User: The target is a class I SAM-dependent methyltransferase from Bacillales, possibly a single domain of it: MSNLNKDTFFKIFGSGVFNGEVPFYTTPDDVKALIALSRTFYPKTVIEIGIQRGGTAKCILDNSPWIEKYIGIDVIPSFTTTLSIQRGEVPQIAGEYVKDDPRVELIVKHNGSRDLEPSDLPEADFIFIDGDHSKKGVFLDTLLARKVIRKGGIICWHDYGNHLVPGVTEVIDTFNRNEGDHICFVEGTMICFQFCREGR

The starting design is an 85-residue minibinder: MSEEEREELRKEAKNAFAVLLQILRNYPRLPPRAAPRFLDVVPRYLGYLDADSSEAEEVLELLRKRVSSKSLRKALERVERFRRR

Modelled complex:
Amino acid sequence: MSNLNKDTFFKIFGSGVFNGEVPFYTTPDDVKALIALSRTFYPKTVIEIGIQRGGTAKCILDNSPWIEKYIGIDVIPSFTTTLSIQRGEVPQIAGEYVKDDPRVELIVKHNGSRDLEPSDLPEADFIFIDGDHSKKGVFLDTLLARKVIRKGGIICWHDYGNHLVPGVTEVIDTFNRNEGDHICFVEGTMICFQFCREGR
Amino acid sequence: MSEEEREELRKEAKNAFAVLLQILRNYPRLPPRAAPRFLDVVPRYLGYLDADSSEAEEVLELLRKRVSSKSLRKALERVERFRRR
């Protein structure tokens, strides 16, 4: 497991300084980390699993003119979350803050990403996993992402090290025990990321 | 600098080079902004790695293969001289 403190991360990938409001469910440094990766690798197609109202998406899109397609995935408003602590994270209007951005496509399903197959999604350069934080949710979203990500693409996870949703940390640590996964934690944030070697 | 600080820098250097190595293995052609940043980061940490570090040698070898501009080659030569100190 290759941990970077956030200062080293920002030296490698550049500053993620951004215009915009910090989304309610995240921190400035979490958003800066995502933007720094975007500014380094210029993803054209981005997928966010768990787009919520689109706060994070708006920050990324407003600071990433190279993005051509941004797909946001979420559940319907009446969805009952696996974890009760996430009940407040179900959006009334998925992608509300970004629905007028012509690059955005919103996919709202009864069970969100659980209702999608890899063939329902385009190949992506960058995938941000921030949906169901149960062990099963993170695991299945990771498997979906790995079947959709292009060779050399980037997968990111939110809420690593968050004691309120320990399933995220447990699943990521399990993937890291496999030497081929090499997921990097950005210490001082809740962001992990991985470069995908072979379209895994 | 204390021994604790020195050990933390050794650990950070190993982690930084592990990440750089993953990037270099996955991206045969670096994005234009990445190569200058890597050449700025490497000297910061190179002195904290063992002289025979295989990760350091591979990072430098892969950067050598990726760096095609004259200015970036000069920067890489400076980094390689820094390693010998």

Where does it sit?

Advisor: Its first two helices and their connecting loop cover a hydrophobic target patch of L4, I12, F13, F41 and F195, bordered by polar residues including T8, K11, T40, R150, D181 and R197. All structures and outcomes here come from computation rather than experiment. Each variant is built on and compared with the reference, the best design so far.

User: In helix 2, binder R33 hydrogen-bonds to target Y42, while R37 lies against target F13 and G14 and hydrogen-bonds to T40. Should R33H/R37D be considered a gain-of-binding variant?

Advisor: No, it is predicted to lose heavily. No reliable bound arrangement emerges, so its contacts are unknown. The shorter side chains may fail to reach the arginines' partners.

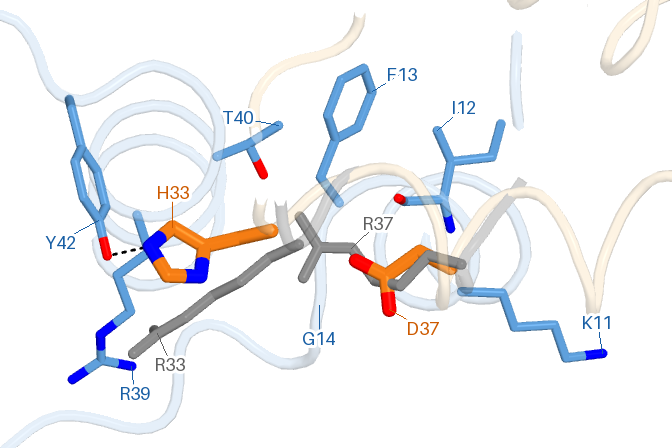
R33H/R37D near target F13, G14, T40 and Y42, with old side chains gray, new ones orange and target residues blue. Throughout, dashed lines are the polar contacts of just the one model drawn; some don't hold up in repeat predictions, and the text doesn't count them.

User: In helix 1, binder A18 grazes target S2, and I23 rests on target F13, F41 and F195. In which direction does A18K/I23A shift affinity?

Advisor: Upward; predicted affinity rises, and this becomes the reference. K18 forms a salt bridge with target D181, while A23 still meets target F41 and F195. The charge pair may help, or alanine may let the helix settle differently, as binder Q22 shifts from target H182 to F195.

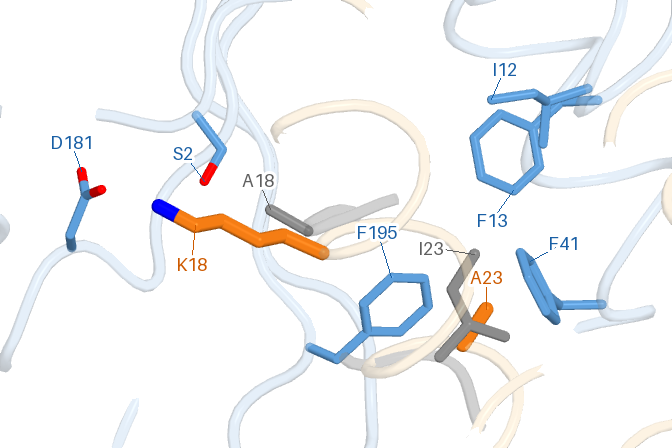
A18K/I23A with target S2, F13, F41, D181 and F195.

User: Binder Q22 now touches target F195, loop residue Y27 contacts target F41, R150 and F195, and R37 hydrogen-bonds to target T40 and the I12 backbone. Is binding better after Q22E/Y27G/R37N, or not?

Advisor: Not better; it is predicted to be worse. E22 moves to target H182, while G27 and N37 only skim the surface. Losing the ring and the arginine's reach probably contributes.

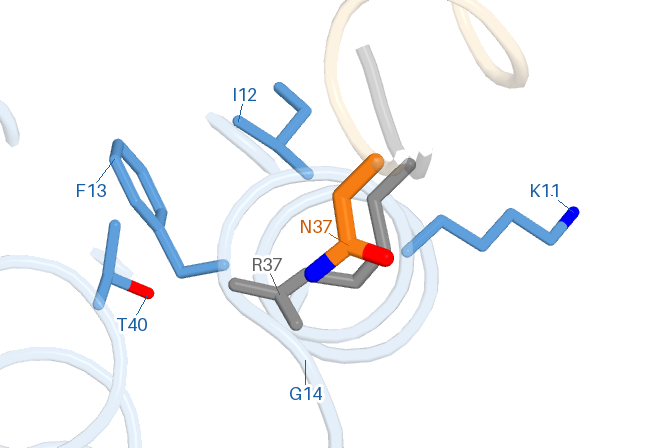
R37N beside target K11, I12, F13, G14 and T40.

User: In helix 1, binder N15 touches target S2 and hydrogen-bonds to the N3 backbone, while L20 brushes target I12. Does N15E/L20K count as a gain of binding?

Advisor: No, modelled binding falls sharply, with no dependable placement on the target. Glutamate lacks asparagine's hydrogen-bond donor, and lysine brings charge toward a hydrophobic patch; either could be responsible.

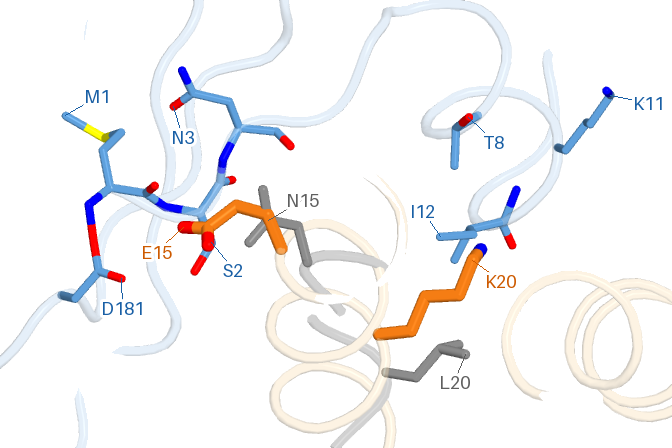
N15E/L20K laid onto the earlier design's pose, near target S2, N3 and I12.

User: Binder A16 in helix 1 lightly touches target L4, T8 and I12, and loop residue P31 rests on target T40 and Y42. Predict which way A16Y/P31Q moves affinity.

Advisor: Downward; a large drop is expected. Y16 lies against target T8 and I12, but Q31 finds no lasting partner, and binder E12 loses its hydrogen bonds to target N5. Tyrosine may crowd the helix, or the loop may need proline's rigidity.

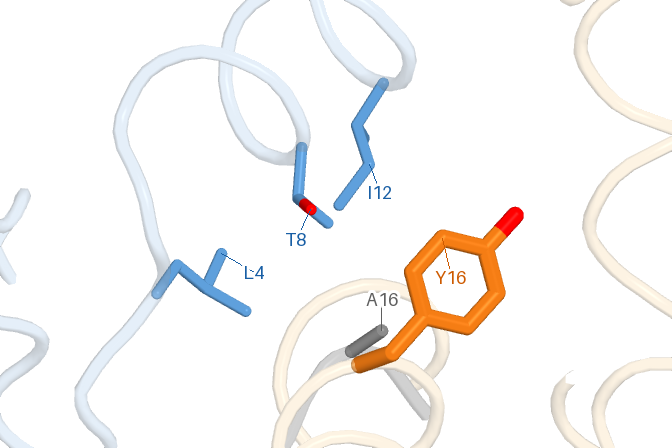
A16Y with target L4, T8 and I12.

User: Binder F38 in helix 2 sits against target I12 and F13, while A56 in helix 3 has no stable target contact. Is binding better after F38M/A56R?

Advisor: Better, yes, by prediction, and this is the new reference. M38 keeps the same partners, R56 stays unengaged, and binder L20 now settles onto target I12. Flexible methionine may fit this patch more easily than a rigid ring, though A56R could also contribute.

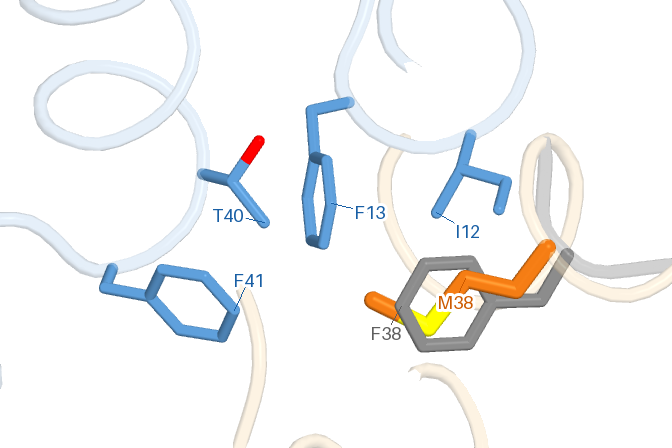
F38M among target I12, F13, T40 and F41.

User: Here binder Q22 touches target F195, and R37 hydrogen-bonds to target T40 and the F13 backbone. Should Q22E/R37N be considered a gain-of-binding variant?

Advisor: No, the computed loss is large. E22 keeps target F195 and adds a salt bridge with target R197, but N37 hardly reaches the surface. The new charge pair apparently cannot make up for arginine's packing and hydrogen bonds.

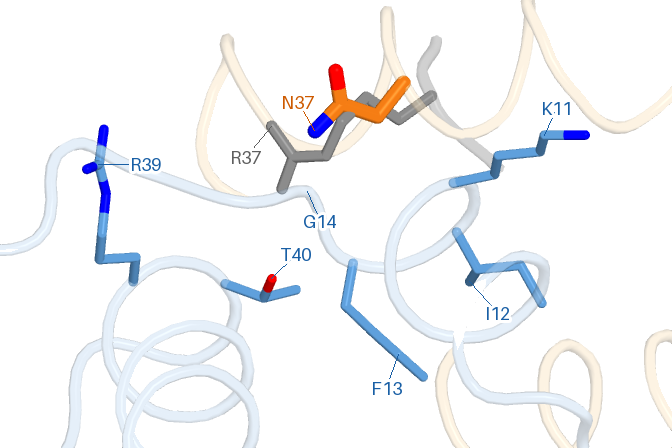
R37N near target I12, F13, G14, R39 and T40.

User: Binder N15 hydrogen-bonds to the target N3 backbone. Binder Y27 nestles against target F41, I154 and F195 and hydrogen-bonds to R150 and the G152 backbone. In which direction does N15A/Y27G shift affinity?

Advisor: Downward; predicted affinity drops steeply. A15 and G27 make only glancing contact, suggesting that anchors at both ends of the site are gone.

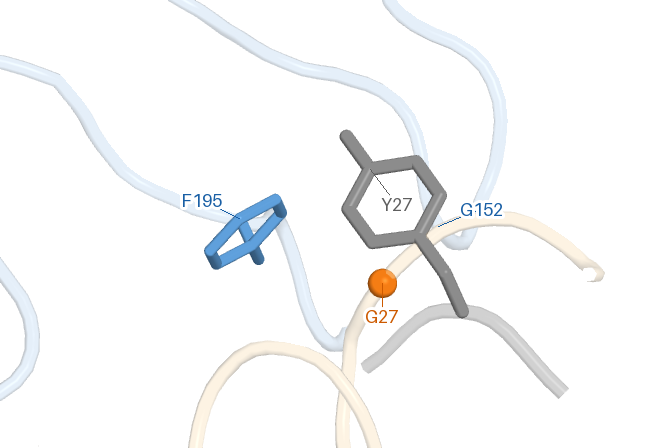
Y27G near target G152 and F195, with the old binder laid onto the new pose.

User: Binder Y27 has those same partners, and Q22 leans on target F195. Is binding better after Q22H/Y27S, or not?

Advisor: Not better; it is modelled as far worse. H22 retains target F195, but S27 meets only target F41. Serine keeps a hydroxyl, yet probably cannot carry it to where tyrosine does or fill the ring's space.

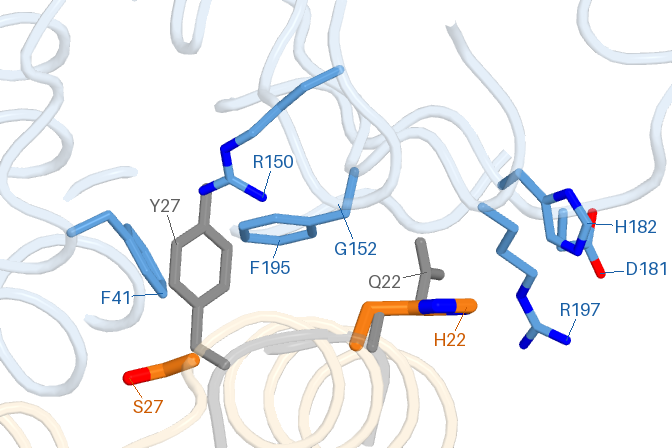
Q22H/Y27S with target F41, R150, G152 and F195.

User: With binder Q22 on target F195 and A34 in helix 2 grazing target T40, is Q22K/A34G a gain-of-binding variant?

Advisor: No, it is expected to bind much more weakly. K22 still touches target F195, G34 brushes target I12, and binder Y27 loses its hydrogen bond to target G152. Lysine may be repelled by target R197, or glycine may loosen the helix.

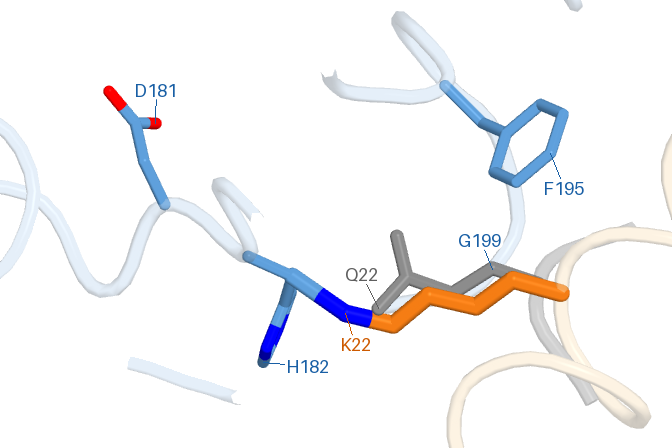
Q22K beside target D181, H182 and F195.

User: Binder K18 pairs with target D181, and loop residue L30 covers target F41. Predict the direction in which K18A/L30D shifts affinity.

Advisor: Downward; computed affinity drops. A18 only grazes target S2, D30 has no lasting contact, and binder Y27 loses its hydrogen bonds. Both the broken salt bridge and a carboxylate replacing a hydrophobic contact are plausible causes.

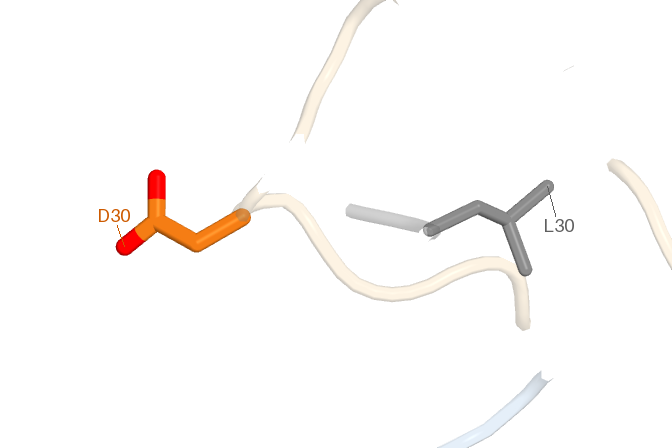
L30D, with the old binder laid onto the new pose and no target residue close enough to draw.

User: Binder N26, ending helix 1, touches target G152 and F195, and P31 rests on target T40 and Y42. Does N26F/P31V make binding better?

Advisor: No, the prediction is much worse. F26 spreads further, onto target K151 and R197, but V31 loses hold of the target. Both variants replacing P31 fare badly, which suggests the proline matters, although neither changes it alone.

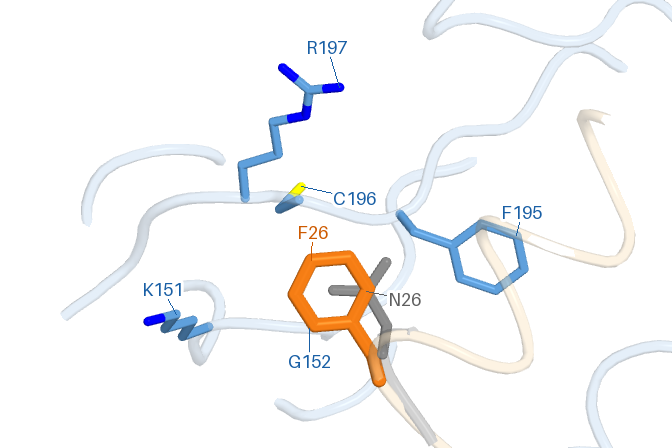
N26F with target K151, G152, F195 and R197.

User: In helix 2, binder R33 and R44 currently lack stable partners, while Y45 touches and hydrogen-bonds to target T8. Should R33E/R44E/Y45F be considered a gain-of-binding variant?

Advisor: Yes, it gains predicted binding and becomes the reference. E44 forms a salt bridge with target K11, F45 stays against target T8 without the hydrogen bond, and E33 remains unengaged. Offering that lysine an opposite charge is the likeliest explanation, but the substitutions are not tested separately.

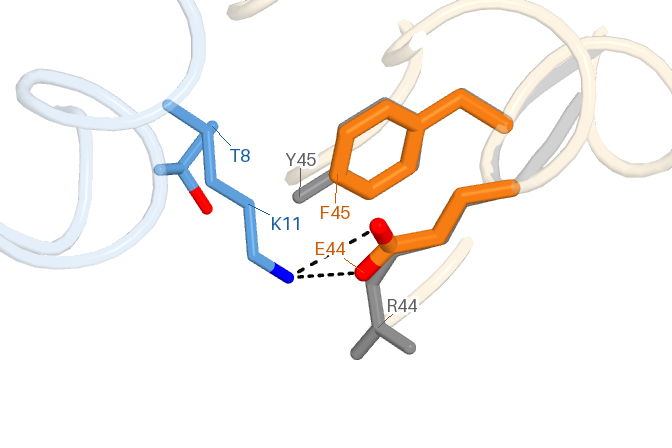
R44E/Y45F beside target T8 and K11.

User: Binder L20 lies against target I12, and E57 in helix 3 makes no persistent contact. Is binding better after L20I/E57Q, or not?

Advisor: Not better; modelled binding is worse. I20 still meets target I12 and Q57 has no partner, so the contacts do not explain the decline.

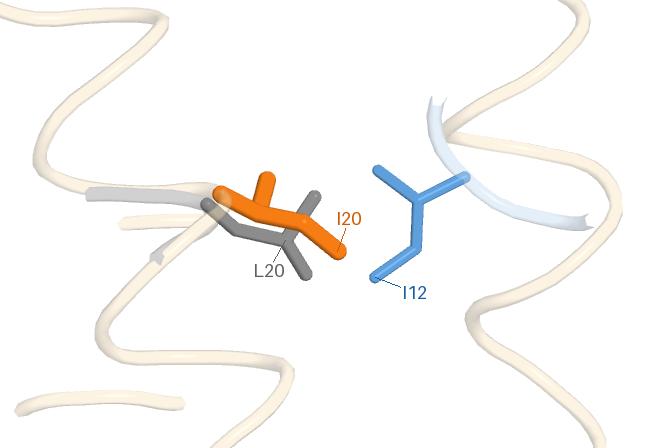
L20I next to target I12.

User: Binder L30 covers target F41, while binder A13 in helix 1 and E77 in helix 4 have no stable target partners. Which way does A13G/L30F/E77A move affinity?

Advisor: Downward, by a large predicted margin. F30 keeps target F41, and G13 and A77 stay unengaged, but binder Y27 loses target R150 and binder L20 loses target I12. The bulkier ring may displace the loop, or glycine may destabilize helix 1.

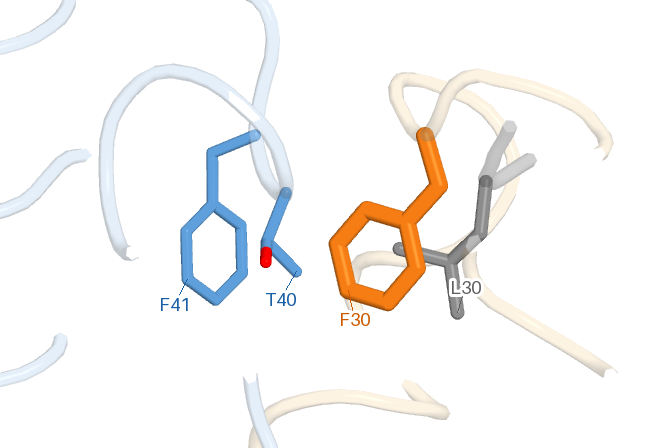
L30F with target T40 and F41.

User: Which design is best overall?

Advisor: The one carrying A18K/I23A/R33E/F38M/R44E/Y45F/A56R, which has a confidently modelled interface and is predicted to bind far better than the start: MSEEEREELRKEAKNAFKVLLQALRNYPRLPPEAAPRMLDVVPEFLGYLDADSSEREEVLELLRKRVSSKSLRKALERVERFRRR

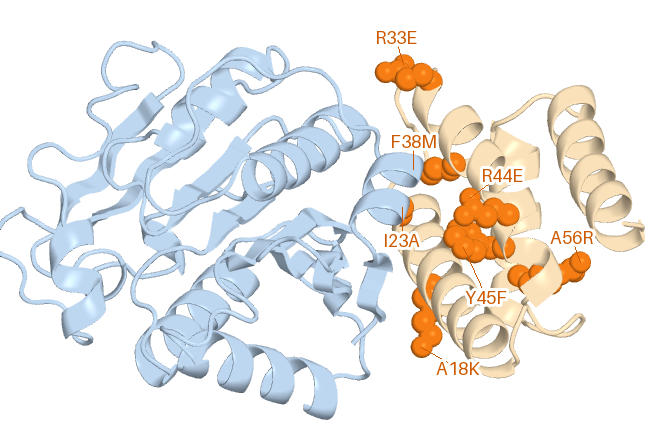
The final complex, with the target pale blue, the binder pale orange and side chains that differ from the start as orange spheres.

User: What does this target want from a binder?

Advisor: The predictions favor a hydrophobic center of modest side chains: binder V19, L20, A23, L30, M38 and V41 over target L4, I12, F13, F41 and F195. Since substitutions always come in groups, each positional preference is an inference.

Around that center, they favor side chains that both pack and hydrogen-bond: binder N15 at the target N3 backbone, Y27 reaching target R150 and G152, and R37 spanning target T40 and the I12 and F13 backbone. Binder P31 suits the loop against target T40 and Y42, neutral Q22 and N26 suit target F195, and an aromatic ring at binder position 45 suits target T8. At the rim, opposite charges appear helpful: binder E44 facing target K11, and perhaps K18 near target D181, although that bridge is not evident in the final model.

The predictions argue against shortening binder N15, Y27 or R37, replacing P31, placing charge at binder positions 20, 22 or 30, adding bulk at 16 or 30, and putting glycine into the helices. They favor adding contacts only while the existing anchors stay in place.